Fitting a minibinder to an MPN domain-containing protein

The site on this MPN domain-containing protein is largely loop, with greasy side chains set among acidic and polar groups. A binder has to cover the nonpolar surface while compensating the polar groups for the water they lose.

Target sequence: MPVHEGHRSRKKEQFRAHGLDAFADHEVLELLLYYAVPRQDTNPIAHRLMEKFGSLDAVFAADRAALEEVEGIGENASTLISLMFPMMRRIRASSGAHETILSDTEQAGAYFLDLFLGEREEKLYEACLDAKGRLLECHLVAEGDTESVQLNMRKIVENALKCGASSVLLSHNHPSGVALPSPADNATTLSVFDALRTVGVELADHIIVADDDFVSLRHNGLLPERKGNGYGI

Starting 76-residue minibinder: DRAALLRRFMDQLYLLLQGQGTEETAREAWEAAKELARLEGEEYEGPPPETLREAYRQAKEFHRDNFTNPNRKRRR

The two are predicted to dock like this:
């Protein structure tokens, strides 16, 4: 057996026995690459990735084109690396249809902090909720530059109506900023609030995420009061 | 009114946290914070910033203390 073949077996067994806690960052990449780079030593490839991108999270957040510039990284390897953060987000979203309750600021903030983990670009999500605050669906509304208010508003209203939402949460991240709404965020949020209310859906909150921090617009008095009789709505 | 004052304060705070404030913006933010506290029946305890550097430091402290996630203590 080639030396790297035996090494692969030892690394796989090490993971199965003890998880990743004892692995160096390049060893995490080395192990992952076993499944996309057959019959080659992935150790030098893992080191080149760490040298180019500087950290484990930067490797997983990199564009596929940038990954493929690294010697030894082809389409299969770049696809696998690029899949990890989206896979985690998809797995989290799939579990929310039955058991996720987002009925207060703490629950909403925790949910979106986890959802934006590893995210390096600005994205806008909409979580559709039933009357009890149970998560029905969570939809990506926009990514990169959040362009037209009208386009985003149409998507937001359409998503809410299609899943029968009583209310929705909005959340977006500031990848290199602070957890605080910009003036444009405030204006846009009020427009969305009004649009949703016109069709009988409440904007429950807007959560701004940056790093491990968030701000709730509702908790901080930046949204109009919720409509209703004040008794359990 | 209070809602309009709060929104204006938040805009000014955002600029300060981005390092994009001016001395005038910093004074206006401090005055708005003082008036918002007064409207809540409280006394705002921070001194007025004498420099832009101090205004940025005060802005960071205010954000940490008043707009943190549930894993941090809130003053209000």
């Amino acid at each position: 057996m080639p030396v790297h073949e035996g090494h692969r077996s030892r690394k796989k067994e090490q993971f199965r026995a003890h998880g990743l806690d004892a692995f160096a960052d390049h060893e995490v990449l080395e192990l992952l690459l076993y499944y996309a780079v057959p019959r080659q030593d992935t150790n030098p490839i893992a080191h080149r990735l760490m040298e180019k991108f500087g950290s484990l999270d930067a490797v997983f957040a990199a564009d596929r084109a940038a990954l493929e510039e690294v010697e030894g990284i082809g389409e299969n390897a770049s696809t696998l690396i690029s899949l990890m953060f989206p896979m985690m987000r998809r797995i989290r979203a799939s579990s929310g249809a039955h058991e996720t309750i987002l009925s207060d600021t703490e629950q909403a903030g925790a949910y979106f902090l986890d959802l934006f983990l590893g995210e390096r670009e600005e994205k806008l999500y909409e979580a559709c909720l039933d009357a009890k605050g149970r998560l029905l669906e969570c939809h990506l509304v926009a990514e990169g530059d959040t362009e037209s208010v009208q386009l985003n508003m149409r998507k937001i209203v359409e998503n809410a109506l299609k899943c029968g939402a009583s209310s929705v949460l909005l959340s977006h991240n500031h990848p290199s900023g602070v957890a605080l709404p910009s003036p444009a965020d405030n204006a846009t949020t009020l427009s969305v609030f009004d649009a949703l209310r016109t069709v009988g859906v409440e904007l429950a909150d807007h959560i701004i995420v940056a790093d491990d921090d968030f701000v709730s617009l509702r908790h901080n008095g930046l949204l109009p009061e919720r409509k209703g009789n004040g008794y359990g709505i | 009114d209070r809602a309009a004052l709060l929104r204006r304060f938040m805009d000014q705070l955002y600029l300060l946290l981005q390092g994009q404030g001016t001395e005038e913006t910093a004074r206006e933010a401090w005055e708005a914070a003082k008036e918002l506290a007064r409207l809540e029946g409280e006394e705002y305890e921070g001194p007025p910033p004498e420099t832009l550097r101090e205004a940025y430091r005060q802005a960071k402290e205010f954000h940490r203390d008043n707009f943190t996630n549930p894993n941090r203590k809130r003053r209000r």

All structures and binding outcomes here are computed predictions, and none was measured. Each candidate is compared with its parent, the best design so far. Mutations are always in the binder, and residues numbered above 100 are the target's.

1. Q: The starting design has no reliable docking position. Do Leu13 to Met in helix 1, Phe67 to Trp in helix 3, and Asn69 to Leu and Arg72 to Leu in the tail loop bring about stronger binding?

A: No, predicted binding weakens. This candidate cannot be placed reliably either, so contacts offer no explanation.

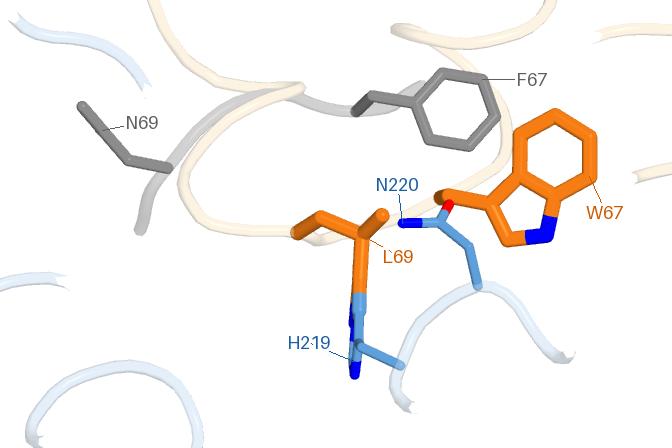
Phe67 to Trp and Asn69 to Leu near His219 and Asn220, with the parent overlaid on the new pose, old side chains gray, new ones orange and target residues blue. Each close-up shows one of several predicted models, with close polar atoms joined by dashes; only those that persist from model to model count as bonds in the text.

2. Q: What is the expected outcome of Phe67 to Tyr with Asn69 to Gly, where neither old residue has a known partner?

A: Binding is likely impaired. The docking remains uncertain, and the effects of the two mutations cannot be separated.

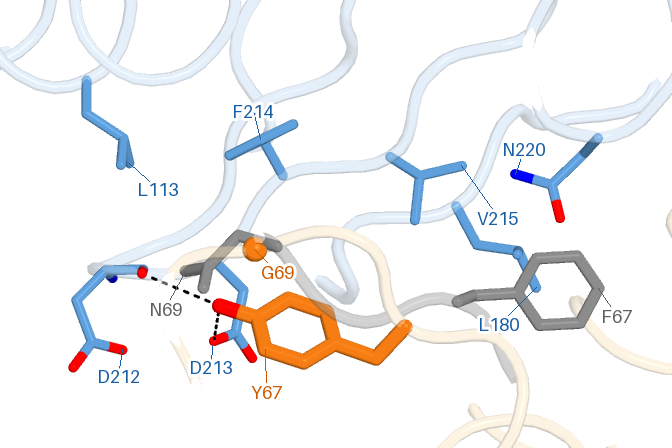
Phe67 to Tyr and Asn69 to Gly near target Leu180, Asp213, Phe214 and Asn220.

3. Q: Tail residue Asn71 also lacks defined contacts. Is Asn71 to His a gain or a loss?

A: Seemingly neither; the prediction is a wash. No dependable binding geometry emerges, and the starting design remains the parent.

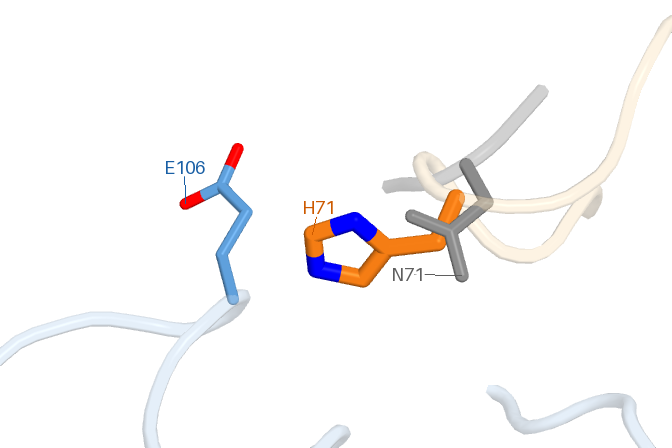
Asn71 to His near target Glu106.

4. Q: Which way does affinity move with Lys34 to Arg in helix 2, His63 to Tyr in helix 3, and Asn69 to Gly and Pro70 to Lys in the tail, all at positions without established contacts?

A: Upward, by prediction, and this candidate becomes the parent, now with a defined pose. Tyr63 rests against target Val178 and Leu180 and hydrogen-bonds to the Ala179 backbone. The Gly69 backbone bonds to Asp213 and to the backbone of Phe214. Lys70 forms a salt bridge with Asp212 and hydrogen bonds with both aspartates, while Arg34 finds no steady partner. The tyrosine may anchor the helix while the tail pairs with a target strand, but no single mutation can take the credit.

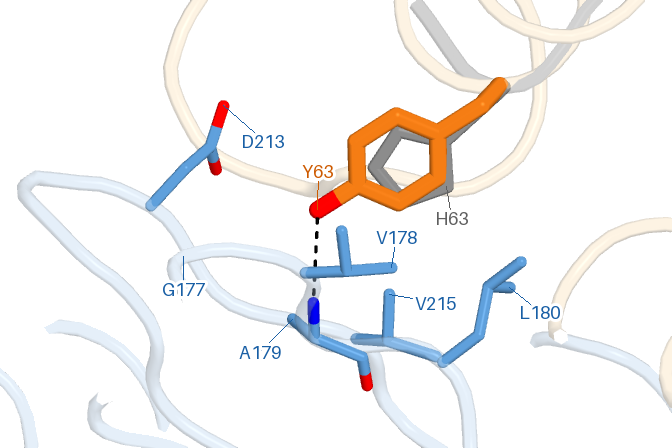
His63 to Tyr among target Val178, Ala179 and Leu180.

5. Q: How would Tyr14 to Thr, Tyr63 to Trp, Asn66 to Asp and Arg76 to Lys change the interaction? Tyr14 in helix 1 covers target Leu180, Pro181 and Ser182, and Tyr63 holds Val178 through Leu180. Asn66 in helix 3 grazes Asn220, and the terminal Arg76 grazes His219.

A: They would weaken it greatly, the model predicts, and the defined pose is lost. Threonine probably covers too little of the loop, and tryptophan lacks tyrosine's hydroxyl, though neither is tested alone.

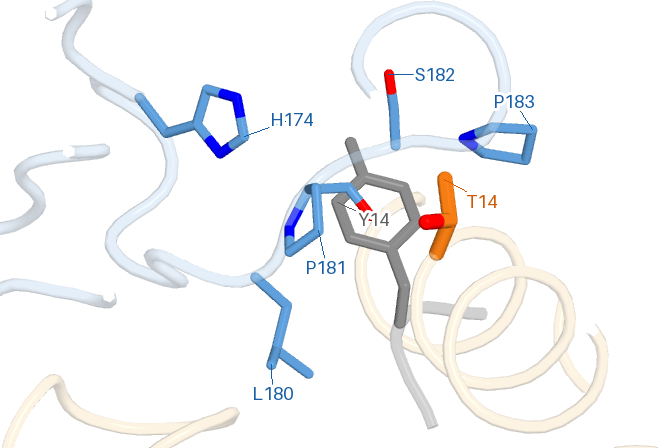
Tyr14 to Thr, overlaid on the parent's pose, beside target Leu180, Pro181 and Ser182.

6. Q: Phe67, at the end of helix 3, lies against target Leu180 and Asn220, and its backbone bonds to Asn220. Does Phe67 to Ala bring stronger binding?

A: No, predicted binding weakens sharply, and the binder no longer docks convincingly. Alanine has the same backbone groups, so the missing ring is the likely cause.

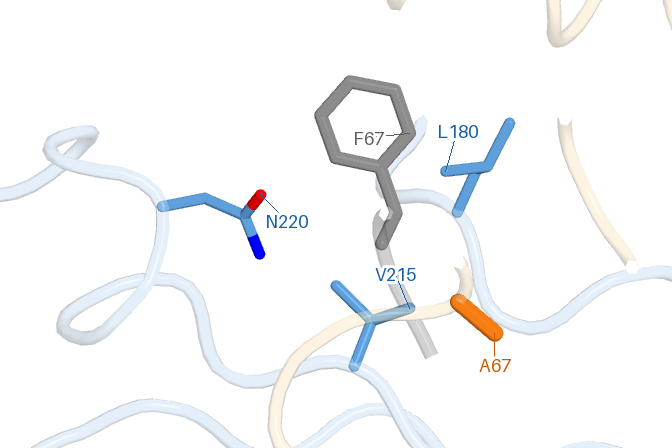
Phe67 to Ala near target Leu180, Val215 and Asn220.

7. Q: Lys70 in the tail engages target Asp212 and Asp213, forming a salt bridge with the former. What should be expected of Lys70 to Met?

A: Binding is likely comparable, and the parent stays. Methionine leans on Phe214 instead, and binder Gln18 loses a hydrogen bond to Ser176. Nonpolar packing may offset the lost polar contacts.

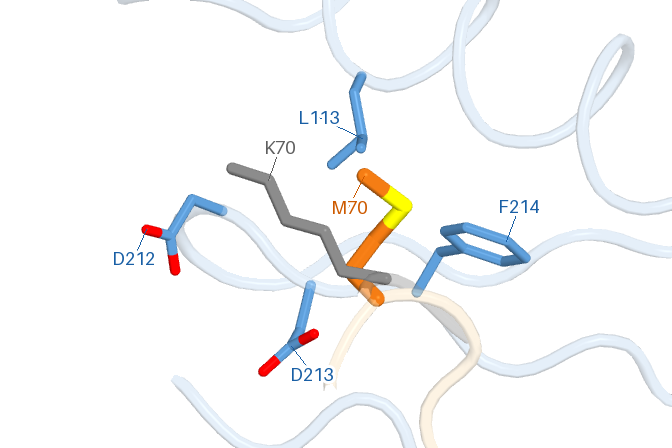
Lys70 to Met near target Asp212, Asp213 and Phe214.

8. Q: Is Lys70 to Tyr, replacing the same aspartate-bound lysine, a gain or a loss?

A: Seemingly neither, as computed, so lysine is kept. Tyrosine settles against target Thr105 and His219. The salt bridge appears replaceable in this parent, perhaps because charge pairs in contact with water often add little.

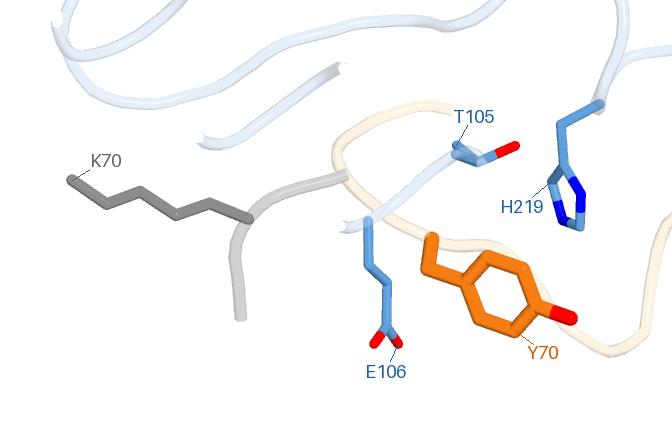
Lys70 to Tyr near target Thr105 and His219, with the parent overlaid on the new pose.

9. Q: In the current parent, tail residue Asn71 has no lasting contact with the target. Which way does affinity move with Asn71 to His?

A: Upward, in the model, and the mutation is carried forward. His71 hydrogen-bonds to target Asp213 and Lys70 gains contact with Leu113, although the bond from Gln18 to Ser176 goes. The same mutation was neutral in candidate 3, which suggests that it helps only once the tail is positioned.

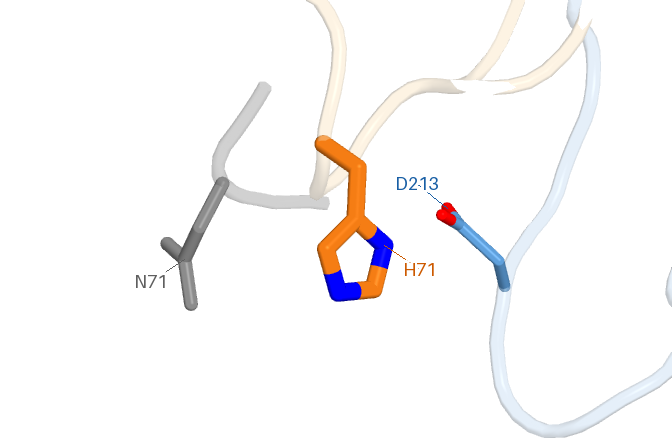
Asn71 to His beside target Asp213.

10. Q: Lys70 now touches target Leu113 and Asp213, bonding to the latter through its backbone. How would Lys70 to Leu change the interaction?

A: It is predicted to weaken it. Leucine turns to Phe214, and both it and His71 lack the parent's bonds to Asp213. Binder Arg7 gains contact with Leu190 and Leu222, and Gln18 regains Ser176. Methionine made a similar move harmlessly, so the cost may come from disturbing His71, which that earlier parent lacked.

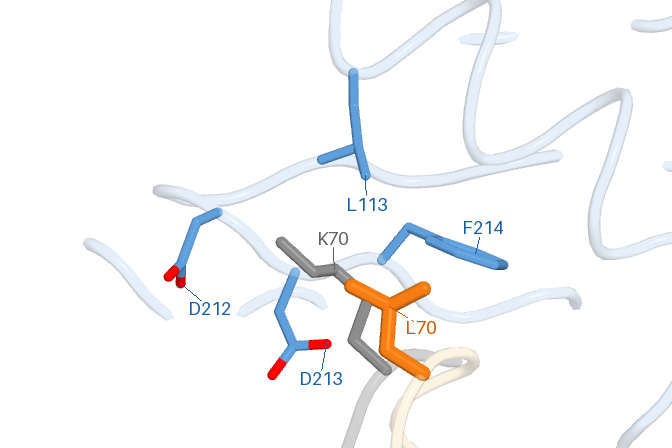
Lys70 to Leu near target Leu113, Asp213 and Phe214.

11. Q: Phe67 sits against target Leu180 and Asn220, while Arg75 in the tail has no steady partner. Do Phe67 to Lys and Arg75 to Phe strengthen binding?

A: No, computed binding is far weaker, with no trustworthy pose. Given the alanine result, losing the ring at 67 is the likelier cause.

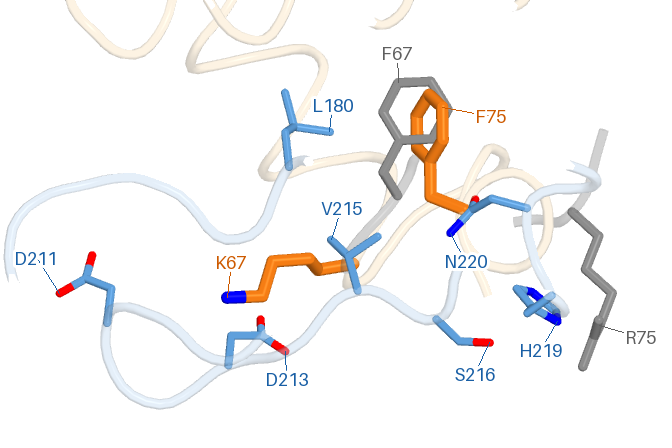
Phe67 to Lys and Arg75 to Phe, overlaid on the parent's pose, with target Leu180, His219 and Asn220.

12. Q: What is the expected result of Arg7 to Val, Leu13 to Ile, Thr68 to Ala and Arg72 to His? In helix 1, Arg7 brushes target Leu222 and Leu13 meets Leu180. In the tail, Thr68 hydrogen-bonds to Asp213, and Arg72 to His219.

A: Binding is likely much impaired. Ile13 and His72 preserve the old contacts, and Val7 only skims Asn186 and Leu222. Ala68 loses the Asp213 bond, as does His71, and the Phe67 backbone releases Asn220. Removing the threonine hydroxyl plausibly loosens this whole stretch, though the other mutations may contribute.

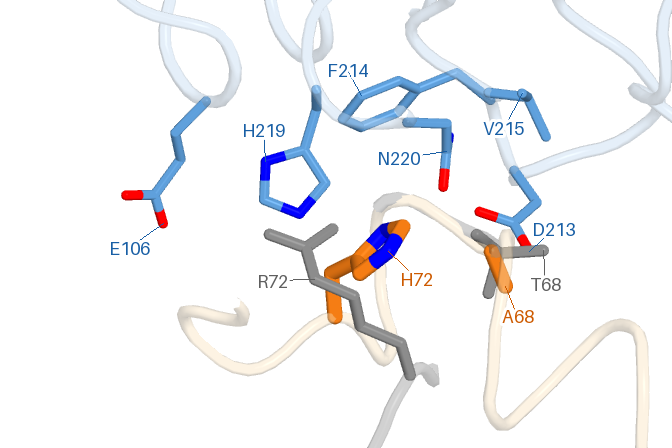
Arg72 to His and Thr68 to Ala near target Asp213, Phe214 and His219.

13. Q: The Gly69 backbone bonds to target Asp213 and Phe214, and Lys70 contacts Leu113 and Asp213. Is Gly69 to Ser with Lys70 to Pro a gain or a loss?

A: Seemingly a loss, by prediction. Ser69 keeps the Phe214 bond, but Pro70 has no stable contact, and residues 68 to 71 all lose their bonds to Asp213. Proline has no backbone NH and serine is less flexible than glycine, so either could spoil the fit.

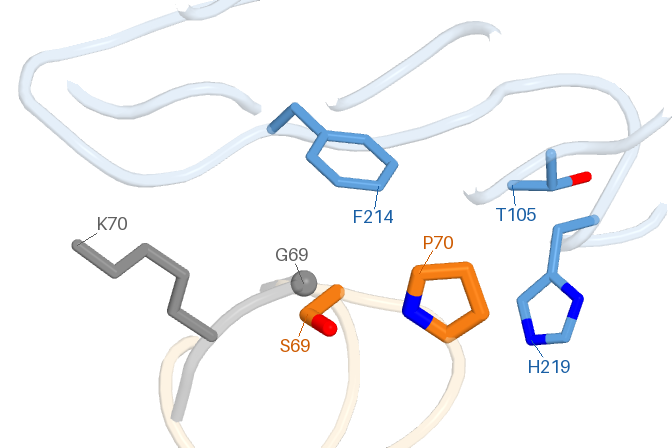
Lys70 to Pro and Gly69 to Ser near target Thr105, Phe214 and His219, with the parent overlaid on the new pose.

14. Q: In helix 1, Asp11 touches target Pro183 and Leu13 touches Leu180. Which way does affinity move with Asp11 to Ile and Leu13 to Ile?

A: Downward, as modelled. Both isoleucines keep those partners and Arg7 gains packing with Leu222, but Lys70 leaves Leu113 and His71 loses its Asp213 bond. The local contacts do not explain the decline.

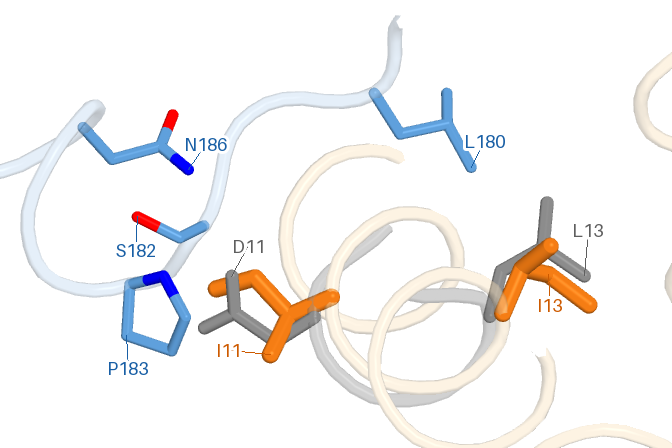
Asp11 to Ile and Leu13 to Ile near target Leu180 and Pro183.

15. Q: Arg7 only just reaches target Leu222, while Phe67 contacts Leu180 and Asn220. How would Arg7 to Leu and Phe67 to Tyr change the interaction?

A: They are predicted to strengthen it greatly, making this the new parent. Leu7 nestles against Leu222, and Tyr67 keeps the packing and backbone bond with Asn220, though not the Leu180 contact. Leu6 gives up Leu222, Tyr14 gives up Pro181, and His71 loses its Asp213 bond. Matching leucine with leucine may drive the gain while a ring is retained at 67, but neither mutation is isolated.

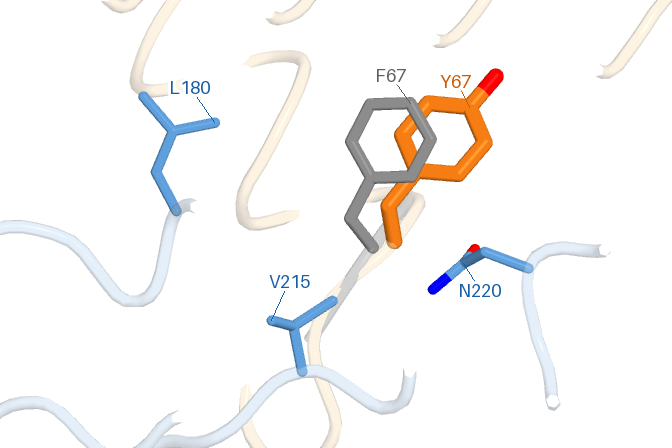
Phe67 to Tyr near target Leu180, Val215 and Asn220.

16. Q: Do Leu6 to Ile, Leu7 to Phe and Gln18 to Asp in helix 1, with Tyr67 to Gly, bring stronger binding? Leu6 and Tyr67 contact target Asn220, Leu7 contacts Leu222, and Gln18 has no consistent partner.

A: No, predicted binding falls steeply and the docking becomes uncertain. This fits the earlier removals of the ring at 67, although the helix 1 mutations may add to the damage.

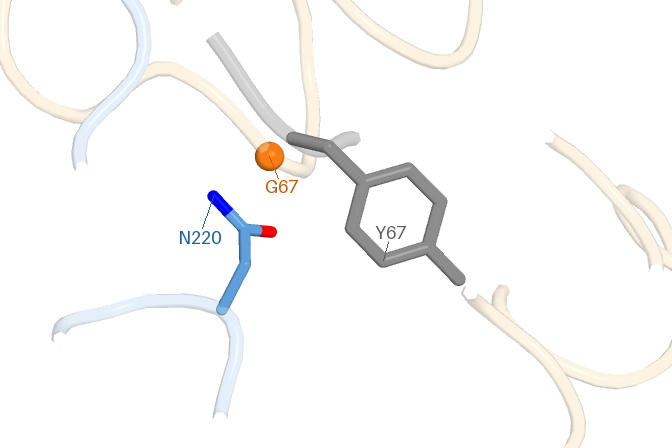
Tyr67 to Gly beside target Asn220.

The best design overall is candidate 15, predicted to bind far better than the start. It carries Arg7 to Leu, Lys34 to Arg, His63 to Tyr, Phe67 to Tyr, Asn69 to Gly, Pro70 to Lys and Asn71 to His.

Final sequence: DRAALLLRFMDQLYLLLQGQGTEETAREAWEAARELARLEGEEYEGPPPETLREAYRQAKEFYRDNYTGKHRKRRR

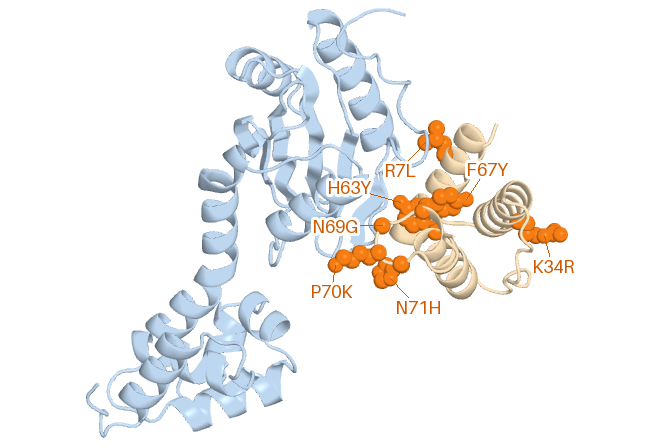
The final complex, with the target pale blue, the binder pale orange and side chains that differ from the start as orange spheres.

For this target, the predictions favor a nonpolar face on helix 1, with Leu6 against target Asn220, Leu7 against Leu222, and Met10, Leu13 and Tyr14 around Leu180. On helix 3, they favor Tyr63, which joins Lys60 on Val178 and bonds to the Ala179 backbone, and phenylalanine or tyrosine at 67 beside Asn220. In the tail, they favor a hydroxyl at 68 and glycine at 69 for bonding along Asp213 and Phe214, and a hydrogen-bonding side chain at 72 for His219. Histidine at 71 helps in a docked parent, although its bond is absent from the final model.

Position 70 tolerates methionine or tyrosine before His71 arrives, but lysine fares better than leucine afterward. The clearest thing to avoid is losing the ring at 67. Combined mutations also caution against shrinking Tyr14, removing the Thr68 hydroxyl, and placing isoleucine at 13 or proline at 70.